Q: The target is the cell wall synthesis protein Wag31 from Arthrobacter: MRSSDISEVKFQPTRFREGYNVLEVDAFLDVAENALREWEAGRAGQLLSDDVIKQSFSATRFRDGYDQDQVDDFLNKVMFALRGYEKNTTKY

The starting nanobody, numbered sequentially like the target, is: QVQLQESGGGLVQAGGSLRLSCAASGHTSSIYNMGWFRQAPGKEREFVGAINWSAGVTSYADSVKDRFTISRDNAKNTVYLEMNNLKPEDTAVYYCAASRRLLLIYSGSDDNLYWGQGTQVTVSS

Here is the predicted structure of the unmutated complex.
């Protein structure tokens, strides 16, 4: 998973079932993209893998939301990518 | 349906250690995370820490960081909370939680969470 995957990701909207708040997810994805870009450039990113699971998004219903399964699956890939960089950094 | 069974609570002197266990049974394949929350008398339930099942990534509340350690036993579907250097302010009912979401418990829907019955931890001065 690369920072460009974050800029290209699309999630199905939700309306009649619980979803994640669109603005909150988009804001977090911006943070994650920047962190991955820093790691890719050989610098320590500001976001760590445990920051992903500590993140919180407001639930939505009958309003614009993102599909929770798709967001979770994508963020799981982000978490694994961050962990990979962290392990390589801390091994030394 | 997931069932959670906590054990290991009790009375301990300040500076002591205690280890909590939480065994999961049922449809455990739907769980992303397991973790611990606590509720002291007169306070809201607060996050203590969690572990992601697949990656083993842990996260802790600042108040317990460096004193508490979460680990898992994949063969037993069990998570542990090792509590060291306990303080009177750690006195609470400790709840095990399991989540069907990648993210920890934050808002909206308790439908994504399974809770244990709670175990009392009392830290005397």

A: All structures and binding effects here are computed rather than measured, and may be mistaken.

Q: Would phenylalanine, serine and isoleucine in place of the binder's CDR3 residues Leu102, Leu103 and Leu104 hurt binding?

A: No, they should help, and all three are kept. Phe102 retains leucine's contacts with target Ile53, Asp72, Leu75 and Asn76 and also reaches Val52 and Met79, plausibly filling this largely hydrophobic patch better. Ser103 trades packing against target Gln55 and Phe57 for a hydrogen bond to the Gln55 backbone, while Ile104 loses leucine's backbone bond to target Ile53. No single replacement can take the credit.

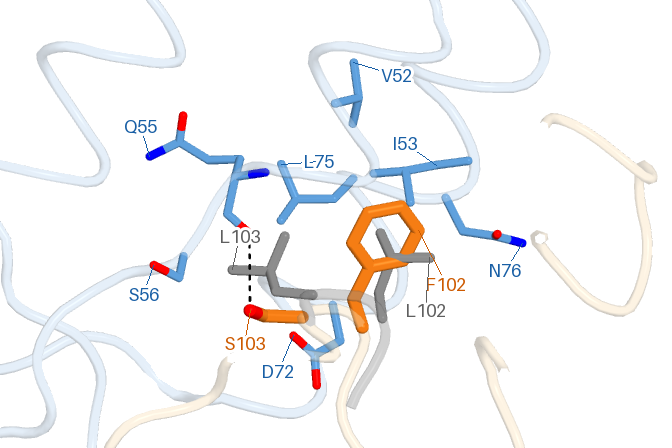
Phenylalanine and serine in place of Leu102 and Leu103 near target Ile53, Gln55 and Leu75, with old side chains gray, new ones orange and target residues blue. Throughout, dashed lines are the polar contacts of just the one model drawn; only those that persist from model to model count as bonds in the text.

Q: Is the mutant with threonine and tyrosine in place of CDR3's Ile105 and Ser107 a stronger binder?

A: Yes, it is predicted to be stronger, and becomes the best design so far. Isoleucine only grazes target Lys54, whereas the polar threonine hydrogen-bonds to its backbone. Binder Ile104 also regains the backbone bond to target Ile53. Tyr107 finds no lasting contact, so these bonds may explain the pair's benefit.

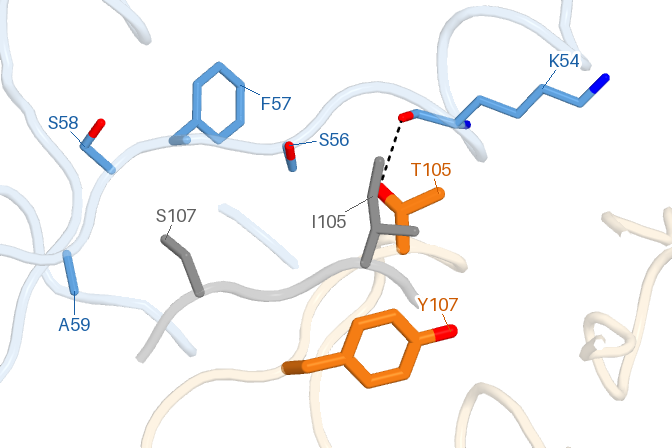
Threonine and tyrosine in place of Ile105 and Ser107, near target Lys54, Ser56 and Phe57.

Q: Is leucine in place of CDR3's Ile104 a gain, a loss or neutral?

A: Neutral, by prediction, so isoleucine stays. Leucine gives up packing against target Lys54 but keeps the bond to target Ile53, which runs between backbones and needs neither side chain.

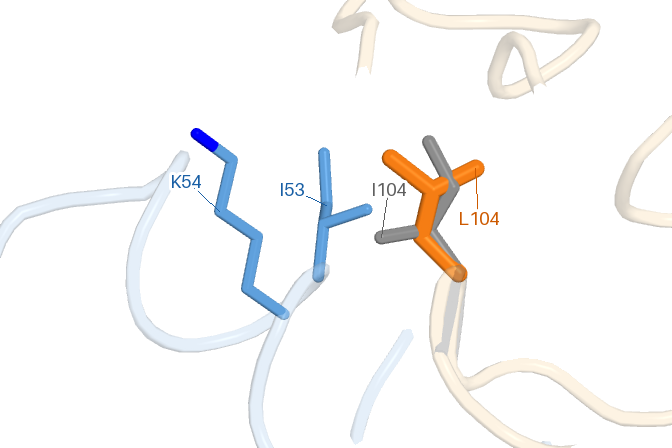
Leucine in place of Ile104, beside target Ile53 and Lys54.

Q: Does phenylalanine in place of CDR2's Thr58 improve binding?

A: Yes, in the model, and it is carried forward. Threonine only brushes target Lys54, and phenylalanine has no stable target contact, so the effect may be indirect. Among shifts elsewhere, binder Ser54 gains a hydrogen bond to target Asn76 and binder Arg100 a salt bridge to target Asp69, while binder Tyr106 loses its bond to target Glu18.

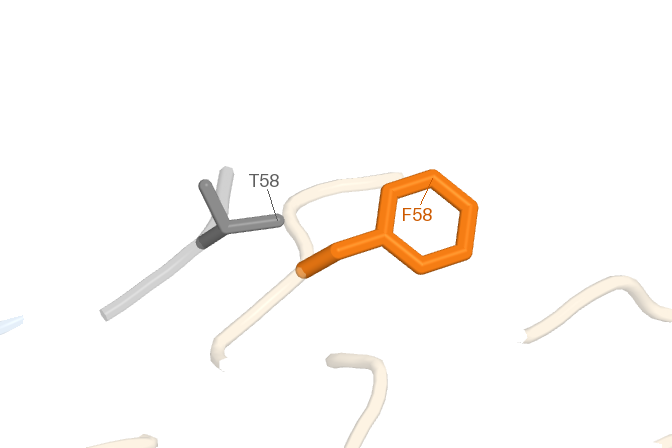
Phenylalanine in place of Thr58, with no target residue close enough to draw.

Q: With valine in place of CDR2's Ala55 and tyrosine in place of CDR3's Arg101, does the binder lose or gain affinity?

A: It loses a great deal of predicted affinity, so neither is kept. In the best design so far, Arg101 forms salt bridges with target Asp69 and Asp72, and Ala55 rests against target Ile53 and Met79. The mutant cannot be placed reliably on the target. Lost charge pairing or crowding by valine could be responsible.

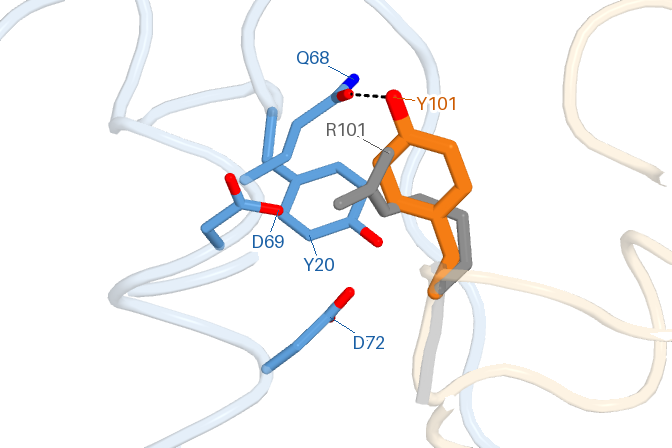
Tyrosine in place of Arg101, with target Gln68, Asp69 and Asp72.

Q: Would histidine in place of CDR1's Tyr32 compromise the binder's hold?

A: Yes, it is expected to weaken it severely, and tyrosine stays. Tyrosine lies against target Asp72 and Asn76 and hydrogen-bonds to Asp73. Histidine scarcely reaches Asp73, suggesting that its shorter side chain cannot span this stretch of helix.

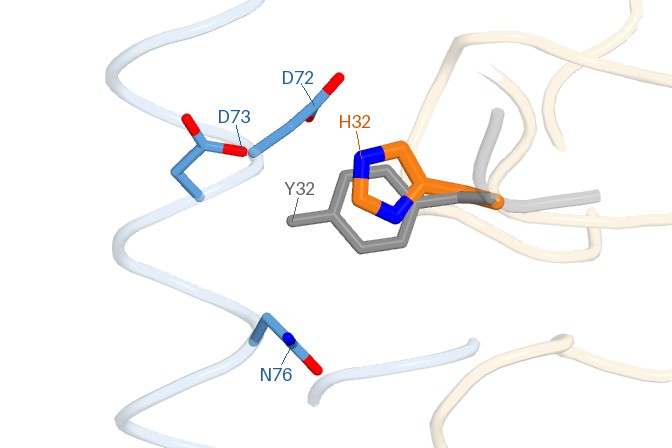
Histidine in place of Tyr32, near target Asp72, Asp73 and Asn76.

Q: Would aspartate in place of CDR3's Ser103 hurt how the binder sticks?

A: Yes, it is predicted to hurt badly, and is dropped. In the best design so far, serine hydrogen-bonds to the backbone of target Ile53, Lys54 and Gln55. Aspartate merely rests against target Gln55 and Ser56. Its carboxylate cannot donate a hydrogen bond as a hydroxyl can, and probably sits poorly near backbone oxygens.

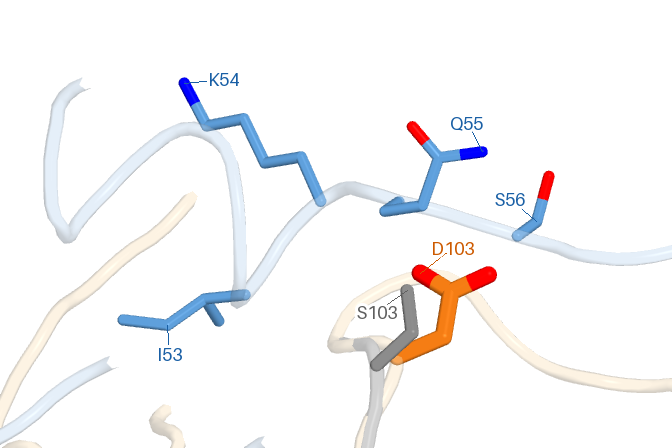
Aspartate in place of Ser103, beside target Ile53 through Ser56.

Q: Is the mutant with lysine in place of that same Ser103 a stronger binder?

A: No, it is modelled as far weaker, so serine remains. No dependable bound arrangement emerges, leaving lysine's contacts unknown. A long, charged side chain may be hard to accommodate where serine meets the target's backbone.

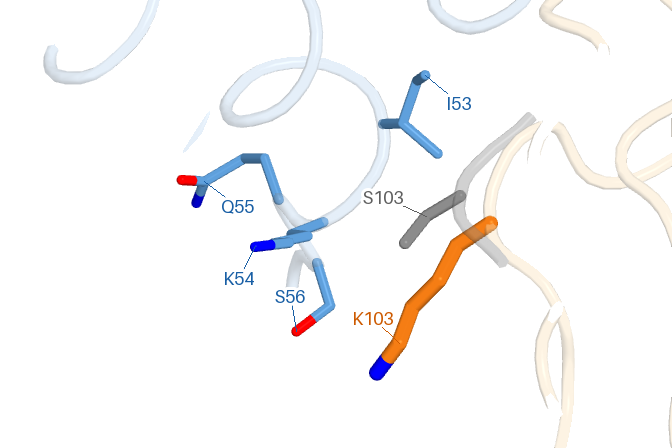
Lysine in place of Ser103, with target Ile53 through Ser56.

Q: Take leucine in place of CDR2's Ser54, with leucine and aspartate in place of CDR3's Tyr106 and Asn112. Gain, loss or neutral?

A: A predicted loss, and the mutant is set aside. Leu54 cannot make serine's hydrogen bond to target Asn76. Leu106 loses tyrosine's contacts with target Tyr20, Ser56 and the Phe57 backbone, and Asp112 brings a like charge near target Glu18. Their shares of the loss cannot be separated here.

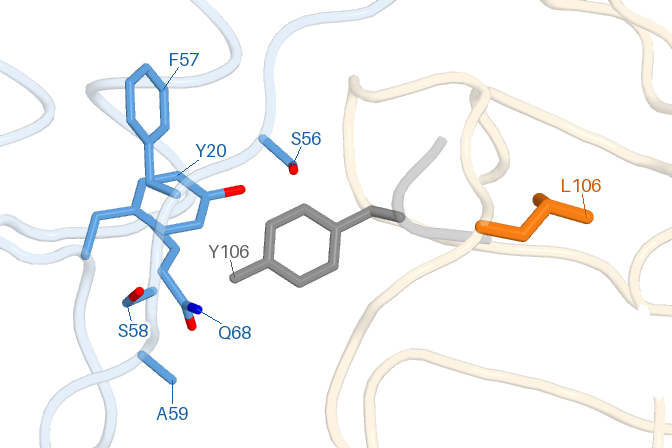
Leucine in place of Tyr106, near target Tyr20, Ser56 and Phe57.

Q: Does binding improve with leucine in place of CDR1's Tyr32, plus tyrosine and valine in place of CDR3's Thr105 and Asp111?

A: No, computed binding is much worse, and none is kept. Leu32 loses tyrosine's grip on target Asp72, Asp73 and Asn76. Tyr105 still touches target Lys54 but lacks the bond to its backbone, and Val111 gives up a salt bridge with target Arg61. Each removes a polar interaction, so all may contribute.

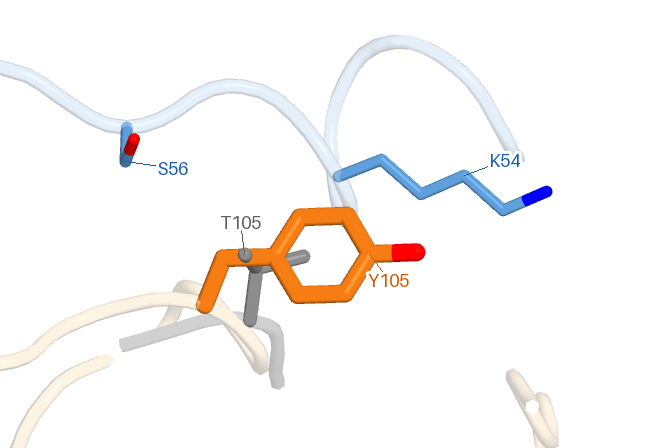
Tyrosine in place of Thr105, beside target Lys54 and Ser56.

Q: Is affinity lost or gained with leucine in place of CDR2's Trp53 and aspartate in place of CDR3's Asn112?

A: Predicted affinity rises, making this the best design so far. The contacts do not explain why. Neither residue at binder position 53 engages the target steadily, Asp112 sits near the similarly charged target Glu18, and binder Asp111 loses its salt bridge to target Arg61.

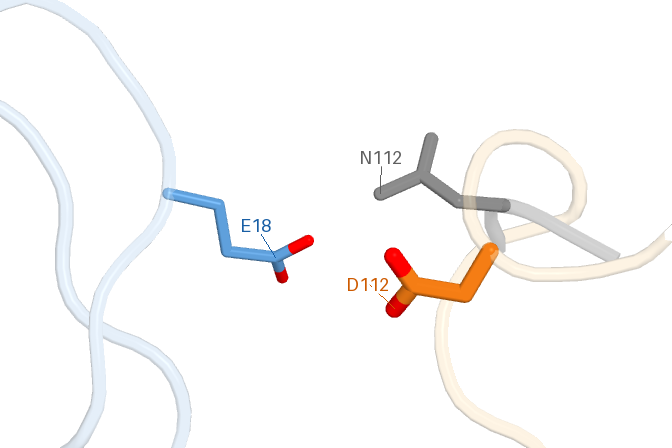
Aspartate in place of Asn112, near target Glu18.

Q: Would asparagine and leucine in place of CDR3's Thr105 and Tyr106 compromise the hold?

A: Unlikely; the modelled hold stays about the same, and neither is adopted. Asparagine, also polar, preserves threonine's hydrogen bond to the backbone of target Lys54. Leu106 loses tyrosine's packing against target Ser56, apparently at little cost.

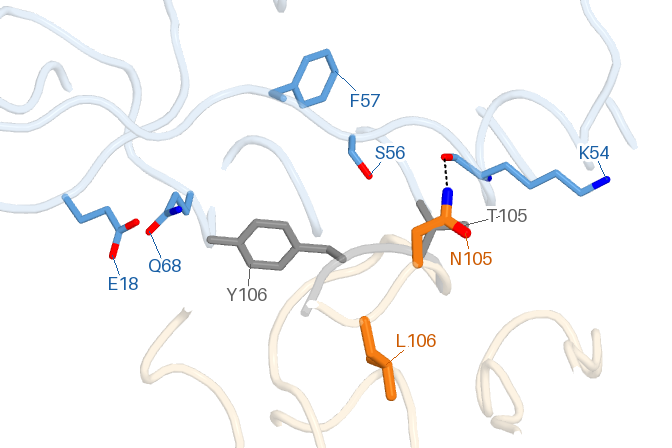
Asparagine and leucine in place of Thr105 and Tyr106, near target Lys54 and Ser56.

Q: Would aspartate and leucine in place of CDR3's Ser103 and Thr105 hurt binding?

A: Yes, they are predicted to hurt, and both are dropped. Asp103 loses the hydrogen bond to the backbone of target Gln55, and Leu105 the one to target Lys54. Neither new side chain is a hydrogen-bond donor, which may matter along this exposed backbone.

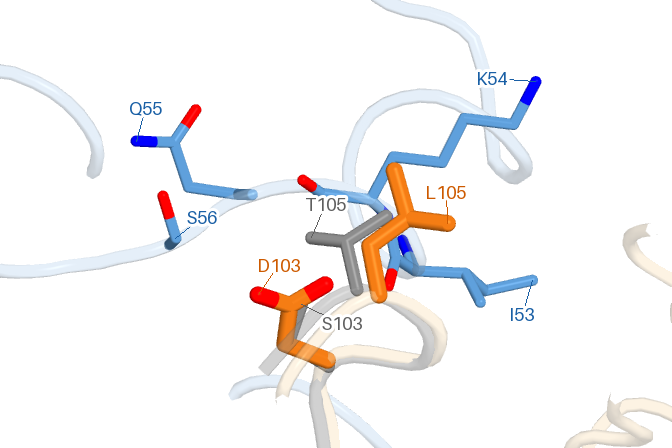
Aspartate and leucine in place of Ser103 and Thr105, beside target Lys54, Gln55 and Ser56.

Q: Does tryptophan in place of CDR3's Phe102 make a stronger binder?

A: No, the prediction is a much weaker one, so phenylalanine stays. Tryptophan touches the same target residues and adds a hydrogen bond to the backbone of target Val52, while binder Arg101 loses one to target Gln68. That hardly explains so large a drop, though the bigger ring may strain the fit.

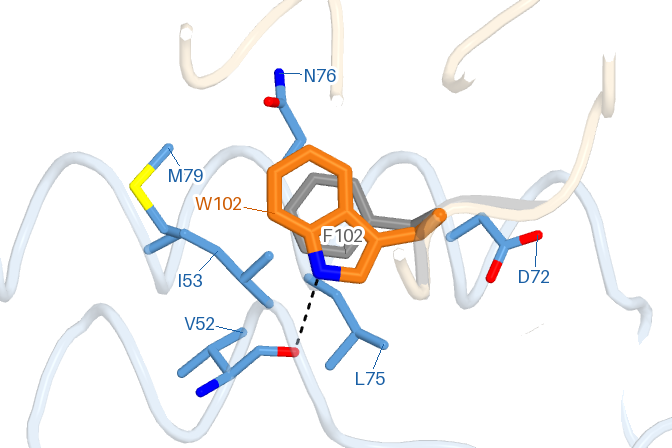
Tryptophan in place of Phe102, among target Val52, Ile53, Leu75 and Met79.

Q: How would you label alanine in place of CDR2's Val57, with lysine and arginine in place of CDR3's Arg100 and Asp112: gain, loss or neutral?

A: Neutral in the model, so the best design so far stands. Ala57 still touches target Ile53. Arg112 turns the like-charge pairing with target Glu18 into a salt bridge, but Lys100 loses arginine's bridge to target Asp69. The two effects may cancel.

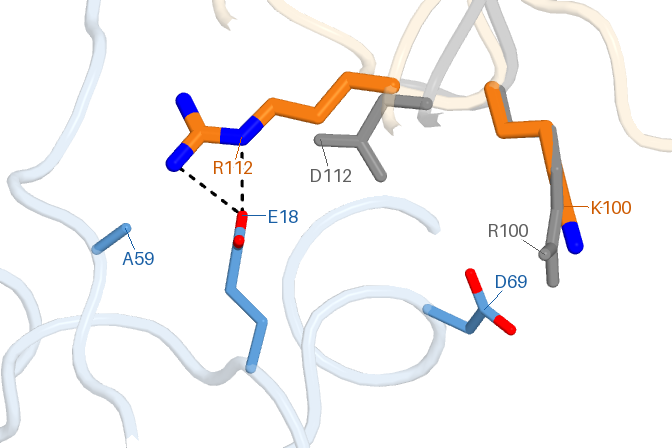
Lysine and arginine in place of Arg100 and Asp112, with target Asp69 and Glu18.

Q: Does leucine in place of both Phe102 and Ser103 in CDR3 improve binding?

A: No, it is computed to be roughly neutral, and is not adopted. Leu102 no longer reaches target Val52 and Met79. Leu103 exchanges serine's hydrogen bond for packing against target Ile53, Gln55 and Phe57, which may compensate.

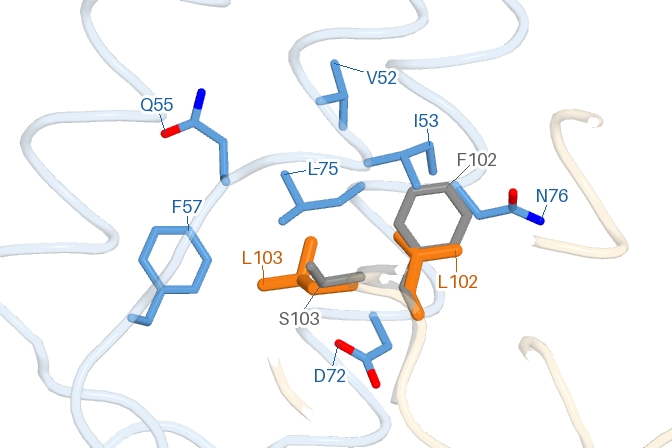
Leucines in place of Phe102 and Ser103, near target Val52, Ile53, Gln55 and Phe57.

Q: Does the binder lose or gain affinity with arginine in place of CDR1's Tyr32?

A: It is predicted to lose heavily, and tyrosine is retained. Arginine forms salt bridges with target Asp72 and Asp73 but no longer covers Asn76, and binder Arg100 and Arg101 lose bonds to target Asp69 and Gln68, respectively. Opposite charge seems no substitute for the fit of tyrosine's ring and hydroxyl.

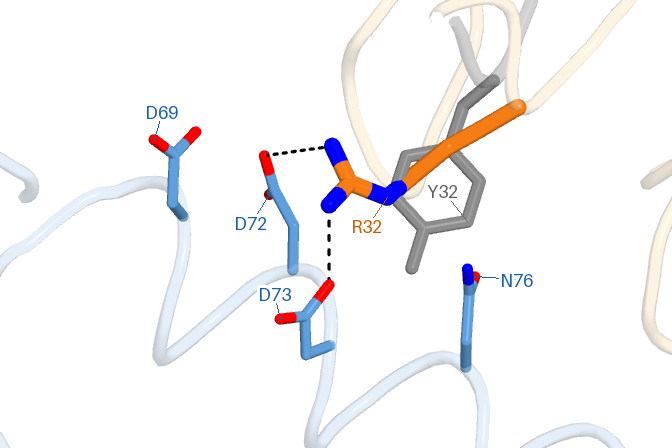
Arginine in place of Tyr32, near target Asp72, Asp73 and Asn76.

Q: Would methionine in place of CDR3's Tyr106 compromise the hold?

A: Unlikely; the hold is expected to tighten, and methionine is kept. The contacts offer no explanation. Tyrosine rests against target Ser56, methionine has no settled partner, and binder Arg100, Arg101 and Thr105 each lose a polar interaction.

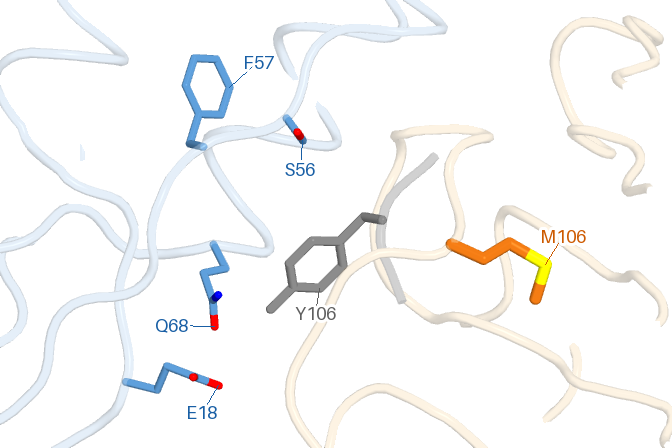
Methionine in place of Tyr106, with target Glu18, Ser56 and Phe57.

Q: Would leucine in place of both Phe102 and Ile104 in CDR3 hurt binding?

A: Yes, predicted binding falls, so neither is kept. Leu102 loses target Val52 and Met79, while Leu104 keeps its backbone bond but stops packing against target Ile53 and Lys54. Since Leu104 alone is neutral in an earlier design, losing the ring is the likelier cause, here without Leu103 to compensate.

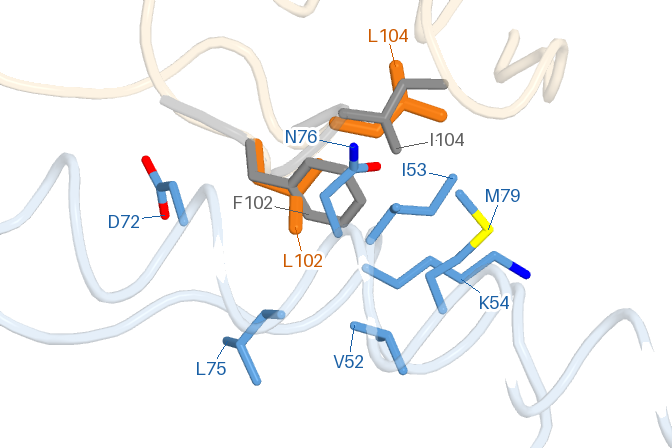
Leucines in place of Phe102 and Ile104, near target Val52, Ile53, Lys54 and Met79.

Q: Which design is best overall?

A: The mutant that introduces Met106. It also carries binder Leu53, Phe58, Phe102, Ser103, Ile104, Thr105, Tyr107 and Asp112, and is predicted to bind far better than the starting design, with a confidently modelled interface. Its sequence is: QVQLQESGGGLVQAGGSLRLSCAASGHTSSIYNMGWFRQAPGKEREFVGAINLSAGVFSYADSVKDRFTISRDNAKNTVYLEMNNLKPEDTAVYYCAASRRFSITMYGSDDDLYWGQGTQVTVSS

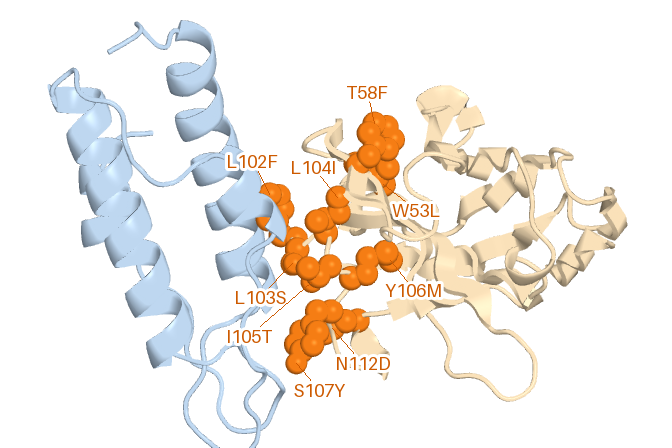
The whole final complex, with the target pale blue, the binder pale orange and side chains that differ from the start as orange spheres.

Q: What does this target want from a binder?

A: The predictions favor phenylalanine at binder position 102, against target Val52, Ile53, Leu75 and Met79. Along the target's acidic helix, they favor binder Tyr32 bonding to target Asp73, binder Arg101 pairing with target Asp69 and Asp72, and small CDR2 residues nearby, Ser54 and Ala55. Those last three are only ever replaced alongside other residues, so their individual importance is less certain.

Beside target Ile53 through Ser56, the binder does best with an uncharged residue at 103, such as hydrogen-bonding serine, and a branched hydrophobic one at 104 that keeps the backbone pairing. Binder Phe58, Met106 and the Leu53 and Asp112 pair are also favored, for reasons their own contacts do not reveal.

The predictions argue against tryptophan at binder position 102, either charge at 103, and replacing Tyr32, even with a residue that adds salt bridges.